Student: The target is an invasion associated locus B family protein from Rhodobacterales, and the chain shown may be one domain of it.
Target sequence: MKIWLGALGISLGLAHPLAAQENGKLPWSVNCGNPGIGTELVCEMTQSIVLTENNQRLTSIAFVKPAGKGETEAVLTLPFGLLFSEGLIAKVDDVEVARLEFLTCEAQGCFARSPVSSEWMSALRTGNQLTIESKNTAGDPISFGFDLTGFSKVSDLLP
Starting binder, 64 residues: MTIEELKKKYPDEYEEIRDEIDENKTLSDEEAQKFIIKLAAKYGVDSSDVFFLWILREEILNEQ

Computed backbone of the complex, before any changes:
Amino acid sequence: MKIWLGALGISLGLAHPLAAQENGKLPWSVNCGNPGIGTELVCEMTQSIVLTENNQRLTSIAFVKPAGKGETEAVLTLPFGLLFSEGLIAKVDDVEVARLEFLTCEAQGCFARSPVSSEWMSALRTGNQLTIESKNTAGDPISFGFDLTGFSKVSDLLP
Amino acid sequence: MTIEELKKKYPDEYEEIRDEIDENKTLSDEEAQKFIIKLAAKYGVDSSDVFFLWILREEILNEQ
């Protein structure tokens, strides 16, 4: 493990970095909390995109099941400057699965929310990319893409 | 997030967490949920990060 290990590509120069580094990534974060005393756990799975060039915010989608037996909800956080009157179209692999309306904007961005239908859930579990389509205030199309890699594995693990 | 990011975040805890995941890798999803919460509490790490390591457990166990 010592000097020779670090010097020669046993750790860096071989194909190991390609396989381990690329496969060691998951686009989903998990956040769990217990809203009360007891064993009930509420978890959400989230994917975020951050524009690091200007520290511009981020688009994110979270999937959460509200307390109890509620239907899964999708919650979007989107940047300012989108045209509210057009709403939002969600597509999985270019197939429309939902339409969402903006709820409100706060200091961190604008929010939209929708129940996740069984059709949308089925698409999320089998698809590759979720795209949220909108327009900016100039009327130009703008879209936000989310990688669905690992969606089923994370969704099946969470309560 | 990536495994390498979590190794940097938890340099003192990562290998012990990996070893405990190895010892429990046959748990069902329901059993794993409880195990993950306890494991995160035991080491004082974010449960979200332990969920991530569990989901990718085959990769982290193949590092050896």
No measured affinities support anything said here about binding; structures and outcomes alike are computed. With the starting binder as the template, what happens with I3→Y/I55→L/L56→K?

Tutor: In the template, binder I3, in helix 1, lies on target G24 and shares a backbone-to-backbone hydrogen bond with it. In helix 4, I55 packs against target L26, K153, V154 and L157, and its backbone bonds to K153. Its neighbor L56 rests on G24. The triple variant is computed to be unfavorable. The model finds no placement it trusts, so new contacts can't be read. K56 would bring a charge to a spot held by a nonpolar side chain, which may hurt, but three changes came together and none can be blamed alone.

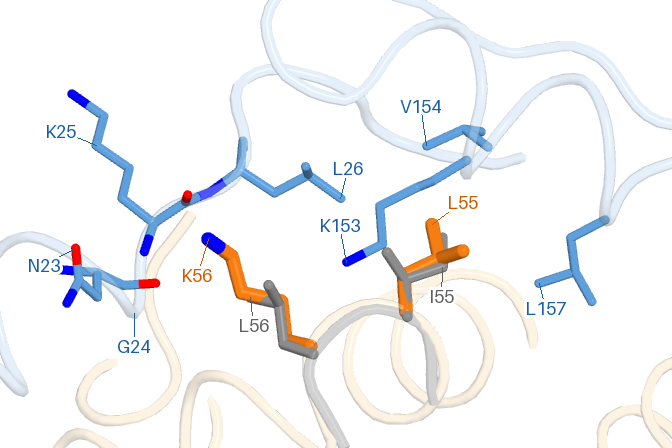
Close-up of I55→L and L56→K near target L26, K153, V154 and L157, with the old side chains gray, the new ones orange and the target's residues blue. Dashes in these pictures mark polar contacts in a single prediction; the discussion ignores those that don't recur across predictions.

Student: Same template, then. What about F51→S/E59→M, both in helix 4?

Tutor: F51 is an aromatic side chain set against target V30, C32, L157 and L158. E59 packs on target N23, and its side chain hydrogen-bonds to the backbone of G24. This variant, too, is computed to be unfavorable, again without a dependable pose. Serine is small and polar, so it probably can't replace the nonpolar surface of phenylalanine. The share owed to E59→M remains unknown.

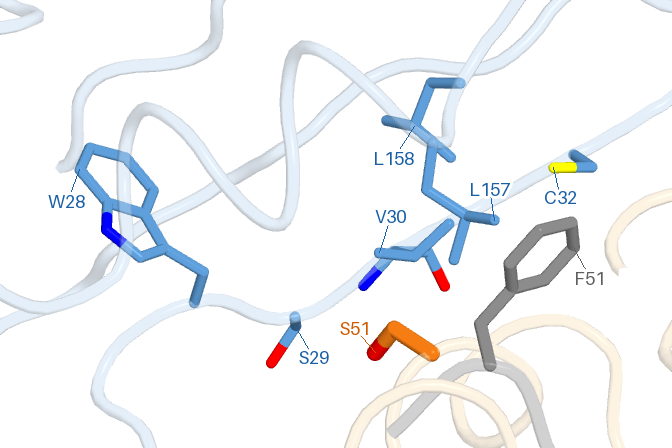
Close-up of F51→S, with target V30, C32, L157 and L158 among the residues drawn.

Student: Next is S47→P/L56→M, still on the starting binder. S47 opens helix 4 and only grazes target C32, while L56 sits on G24.

Tutor: That pair is computed to be favorable. P47 now packs on target L41, M56 keeps the contact with G24, and the unchanged F51 picks up P159. There are losses as well: D29 no longer packs on L157, and S48 gives up its side-chain hydrogen bond to the backbone of V30. The added nonpolar contact at position 47 may help, though the two changes weren't separated. Both are carried into the template.

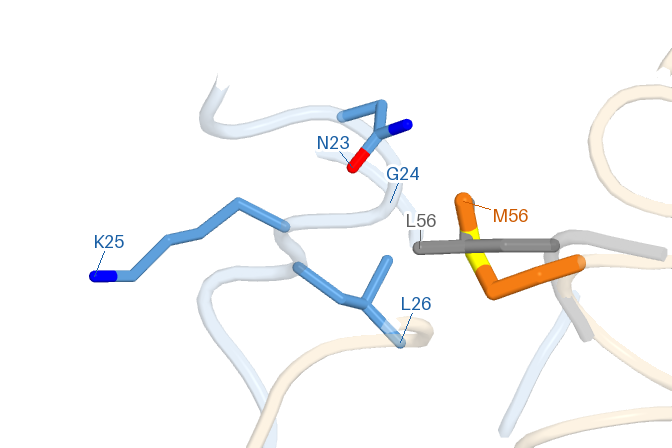
Close-up of L56→M, with target N23, G24, K25 and L26 drawn.

Student: On that new template, how does D29→K/F51→W do?

Tutor: D29, near the start of helix 3, sits close to target D156, so two negative charges face each other. F51 now packs on C32, L157, L158 and P159. The variant is computed to be strongly unfavorable, and no reliable pose emerges. Lysine would swap a like charge for an opposite one, so charge alone doesn't predict this result. Tryptophan's larger ring system may not fit where phenylalanine does, but that is a guess.

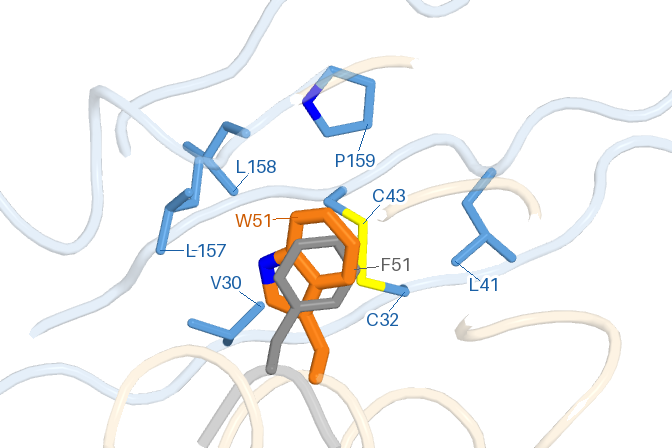
Close-up of F51→W, with target C32, L157, L158 and P159 among the residues drawn.

Student: And I3→Y/P47→Y? Here I3 touches G24, and P47 touches L41.

Tutor: Computed to be strongly unfavorable. The model can't place the variant with confidence, so what either tyrosine would touch is unknown. Both are much bulkier than the residues they replace, which could make them hard to fit. I3→Y also appeared in the first variant, but always with company, so its own effect isn't isolated.

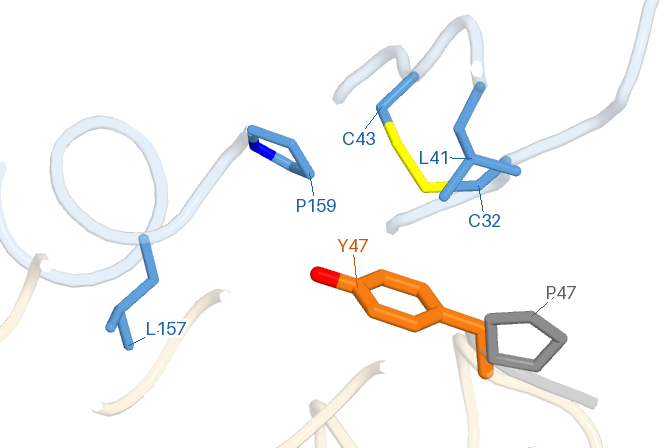
Close-up of P47→Y, with target C32, L41, C43, L157 and P159 drawn.

Student: The template still has P47 and M56. Suppose the variant is I55→E/M56→I.

Tutor: I55 packs on target K153, V154 and L157 and makes its backbone hydrogen bond to K153; M56 covers G24. The variant is computed to be strongly unfavorable, with no trustworthy pose. A glutamate might be expected to like K153's positive charge, but it would also set a charge against nonpolar V154 and L157, and that may cost more. M56→I could contribute too.

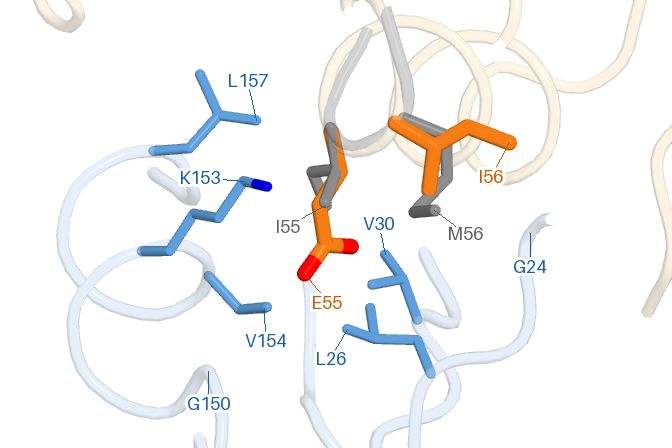
Close-up of I55→E and M56→I, with target G24, L26, K153, V154 and L157 among the residues drawn.

Student: What if three positions move at once, D29→M/F51→L/F52→L?

Tutor: D29 is the residue beside D156, F51 fills the patch around C32, L157, L158 and P159, and F52, next along helix 4, just brushes G24. Together the changes are computed to be strongly unfavorable, and the pose is left unresolved. Leucine is nonpolar but smaller than phenylalanine and has no ring, so lost aromatic surface is a plausible factor. The three effects can't be untangled.

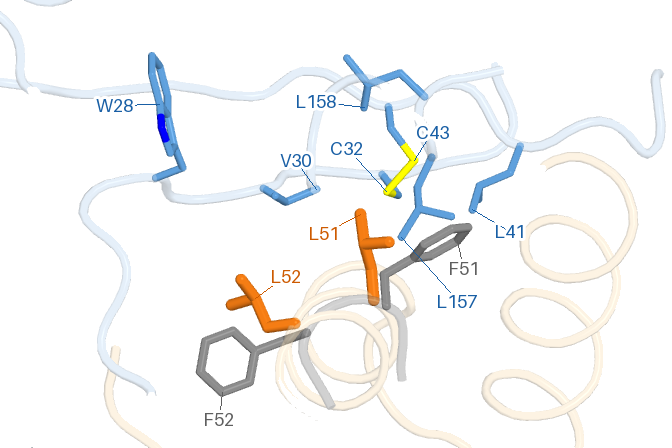
Close-up of F51→L and F52→L, with target V30, C32, L41, L157 and L158 among the residues drawn.

Student: Then D29→S/E63→D. E63 is near the end of helix 4 and has no steady contact with the target, right?

Tutor: Right, and D63 would keep its negative charge. Even so, the variant is computed to be strongly unfavorable, with no confident placement. Serine removes the like charge facing D156, so removing that charge is evidently not enough by itself. The contacts don't explain why the drop is so large.

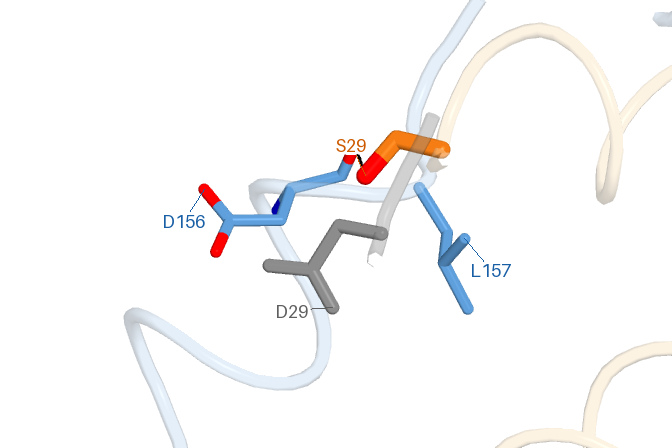
Close-up of D29→S, with target D156 and L157 drawn.

Student: How about F51→L/M56→R/E63→Y on the same template?

Tutor: F51 and M56 both touch the target, at the C32/L157/L158/P159 patch and at G24 respectively, while E63 touches nothing steadily. The outcome is computed to be strongly unfavorable, and the new side chains can't be placed reliably. Arginine would put a positive charge where an uncharged, flexible methionine sits, a possible cost. Leucine at 51 may add to it.

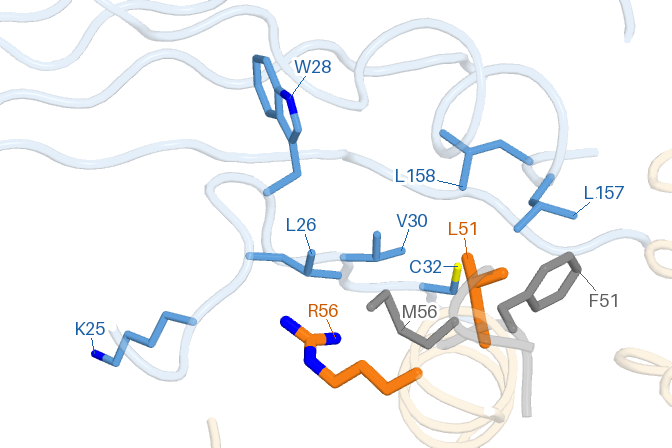
Close-up of F51→L and M56→R, with target G24's neighbors K25 and L26, and C32, L157 and L158, among the residues drawn.

Student: D29→Y/I37→M/E59→H spreads across helices 3 and 4. What did those residues do?

Tutor: D29 lies by D156, I37 packs on L41, and E59's side chain hydrogen-bonds to the backbone of G24. Replacing all three is computed to be strongly unfavorable. With no dependable pose, there are no new contacts to interpret, and nothing shows which change matters most.

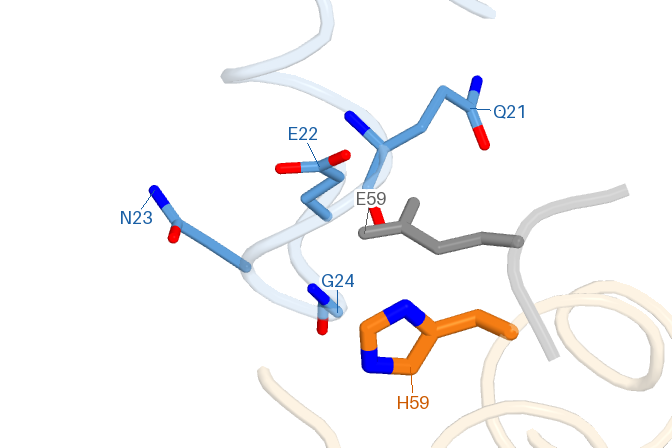
Close-up of E59→H, with target Q21, E22, N23 and G24 drawn.

Student: A gentler swap at that position, then: E59→Q/E63→A.

Tutor: It is computed to be unfavorable, though not drastically so. This time the pose can be read. Q59 merely skims E22, N23 and G24, and the hydrogen bond to G24's backbone is gone; A63, like E63 before it, makes no steady contact. Glutamine is close to glutamate in size but uncharged, so the lost bond may account for some of the drop.

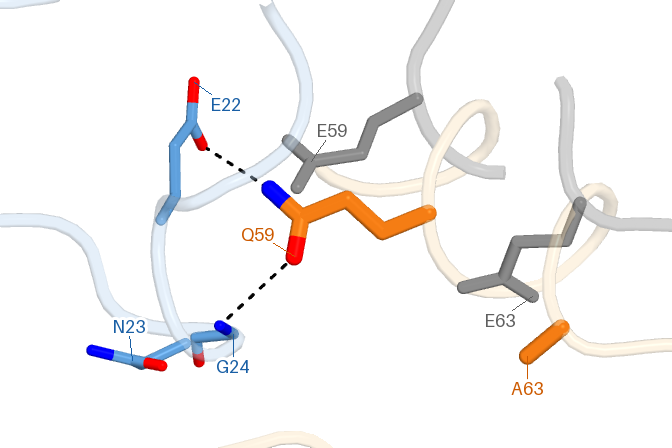
Close-up of E59→Q and E63→A, with target E22, N23 and G24 drawn.

Student: And Q33→G/E59→N/E63→N? Q33 is in helix 3.

Tutor: Q33's side chain hydrogen-bonds to the backbone of L157 and L158 and packs on L157 and P159. E59 holds G24's backbone, and E63 is idle. The variant is computed to be strongly unfavorable. G33 only skims L157 and P159, N59 has no steady contact, and N63 gains a hydrogen bond to the backbone of A20. The binder shifts: I3 loses G24 and P47 loses L41, while I37 gains C32. Glycine has no side chain to replace what glutamine did, a likely part of the cost.

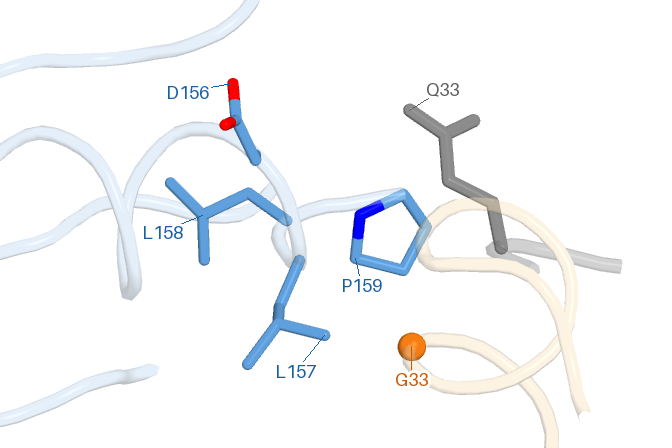
Close-up of Q33→G, with target D156, L157, L158 and P159 drawn.

Student: What does I37→Y/F51→A do, given that I37 packs on L41 and F51 on its usual patch?

Tutor: It is computed to be strongly unfavorable, even though Y37 finds new partners, hydrogen-bonding to N34 and packing on N34 and T39. A51 barely reaches C32 and L157. Elsewhere, P47 loses L41, W54 loses L157, and I55 loses its backbone bond to K153. Alanine is probably too small to cover what phenylalanine covered, and Y37's gains don't make up the difference.

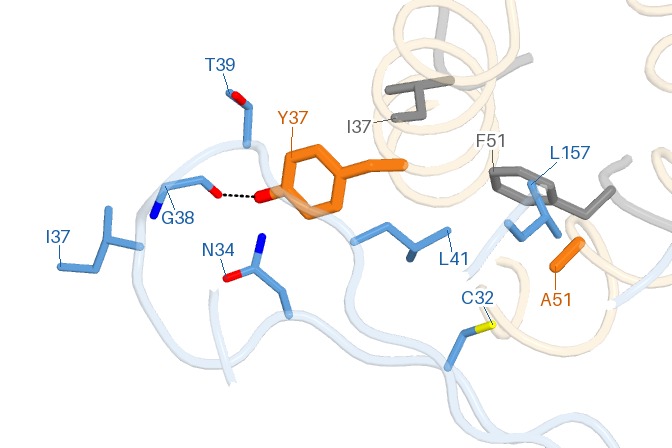
Close-up of I37→Y and F51→A, with target C32, N34, T39, L41 and L157 among the residues drawn.

Student: Methionine is longer than alanine. What about I3→G/F51→M?

Tutor: I3 packs on G24, and F51 on C32, L157, L158 and P159. The pair is computed to be strongly unfavorable, with no confident pose. Methionine is nonpolar but lacks a ring, and glycine strips I3 of its side chain; either could matter.

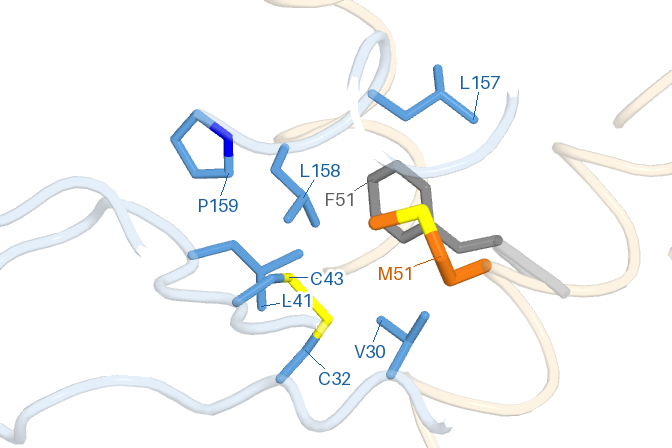
Close-up of F51→M, with target C32, L157, L158 and P159 among the residues drawn.

Student: S48→E/F51→S/I55→E rewrites much of one helix. S48 is the new position here.

Tutor: S48's side chain hydrogen-bonds to the backbone of C32, beside the F51 and I55 contacts already described. The variant is computed to be unfavorable. The binder adopts a different pose, in which E48, S51 and E55 all lack steady target contacts. Two added charges and a small polar serine probably suit this nonpolar surface badly.

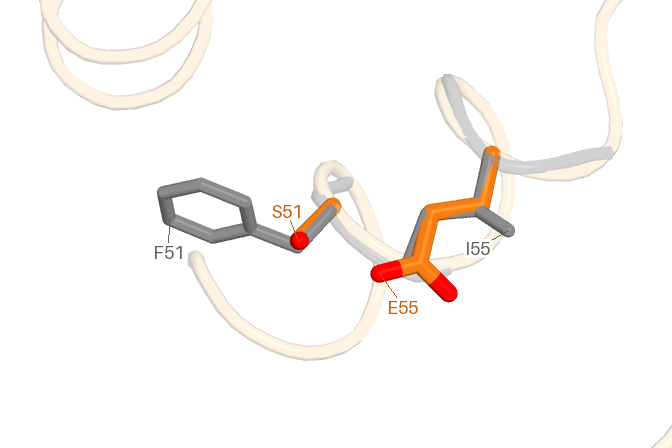
Close-up of F51→S and I55→E, the old binder laid onto the new pose, with no target residue close enough to be drawn.

Student: Then S48→W/E63→Q, with S48 still bonded to C32's backbone in the template?

Tutor: Computed to be strongly unfavorable, and the pose is uncertain. Tryptophan is far larger than serine, so crowding is a reasonable suspicion. E63→Q changes a residue without steady contacts, but its effect wasn't tested alone.

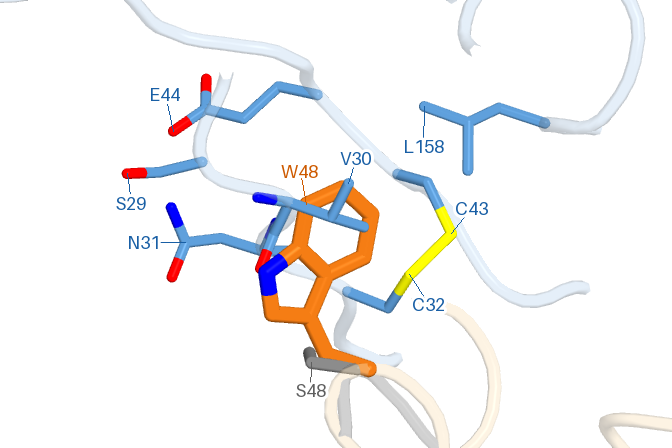
Close-up of S48→W, with target V30, N31, C32 and C43 among the residues drawn.

Student: Now T2→S/D29→N/Q33→R. T2, in the loop before helix 1, only brushes N23 and G24.

Tutor: And D29 faces D156, while Q33 holds L157, L158 and P159. This variant is computed to be favorable. S2 packs on K25. N29's side chain hydrogen-bonds to the backbone of D156 and packs on L157. R33 keeps L157 and P159, still bonds to L157's backbone, and adds L41. F51 gains V30 and C43 but loses P159; P47 loses L41. Asparagine removes the like charge while still able to hydrogen-bond, which may help. All three changes join the template, their separate shares unknown.

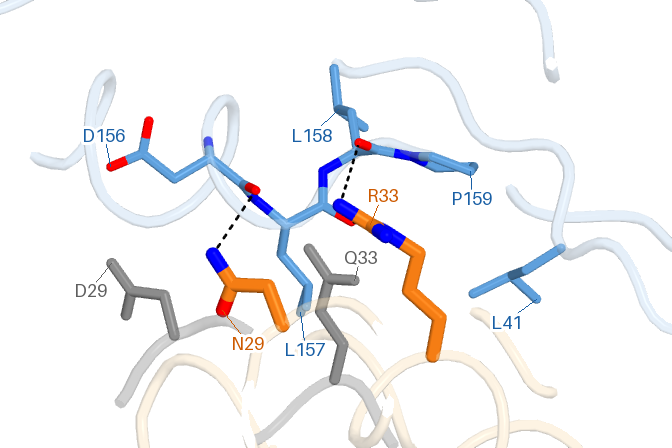
Close-up of D29→N and Q33→R, with target L41, D156, L157, L158 and P159 drawn.

Student: On that template, L6→I/I55→V?

Tutor: L6, in helix 1, has no steady target contact; I55 packs on V154 and L157. The variant is computed to be favorable. I6 still touches nothing steadily, while V55 packs on K153, V154 and L157. M1 gains a backbone-to-backbone hydrogen bond with W28, and E59 loses its bond to G24's backbone. Valine stays nonpolar and compact, which seems to suit this spot. Both changes are kept.

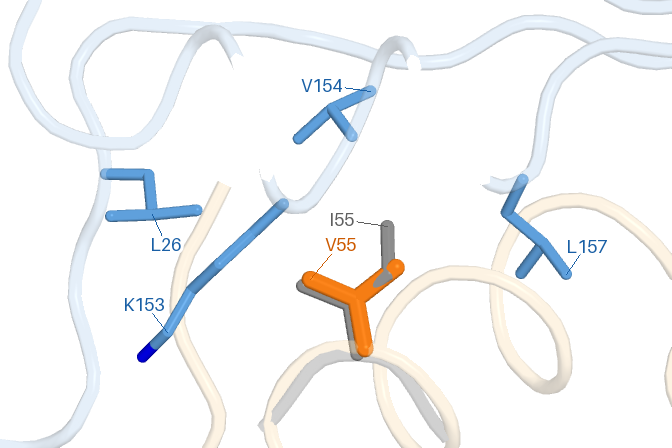
Close-up of I55→V, with target L26, K153, V154 and L157 drawn.

Student: So which design comes out best overall?

Tutor: This last template, carrying T2→S, L6→I, D29→N, Q33→R, S47→P, I55→V and L56→M. Against the starting binder it is computed to be strongly favorable.
Best design: MSIEEIKKKYPDEYEEIRDEIDENKTLSNEEARKFIIKLAAKYGVDPSDVFFLWVMREEILNEQ

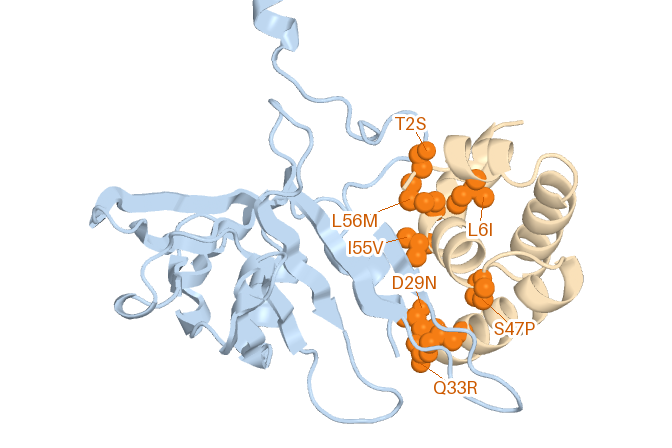
The whole final complex, target pale blue and binder pale orange, with the side chains that differ from the start as orange spheres.

Student: What does this target want from a binder?

Tutor: The predictions favor a nonpolar core on helix 4. Position 51 is the center: phenylalanine covers V30, C32, L41, C43, V154, L157 and L158, and every variant with serine, alanine, leucine, methionine or tryptophan there is unfavorable, though always alongside other changes. Position 55 favors a compact nonpolar residue such as valine, and glutamate is best avoided. Position 56 favors methionine over the charged residues tried, and position 48 favors a small serine that can bond to C32's backbone.

On helix 3, position 33 favors a long polar side chain, arginine here, that reaches L41, L157 and P159 and bonds to L157's backbone. Position 29 favors asparagine beside D156; losing the negative charge isn't enough, since variants with lysine, serine, methionine or tyrosine fare badly. Isoleucine is the safer choice at 37, facing L41, and at 3, against G24.

Position 59 is less clear. Variants that replace its glutamate are unfavorable, yet the best design keeps the glutamate without its bond to G24. Because nearly all these changes were tested in groups, each preference is a lead to test singly, not a settled rule.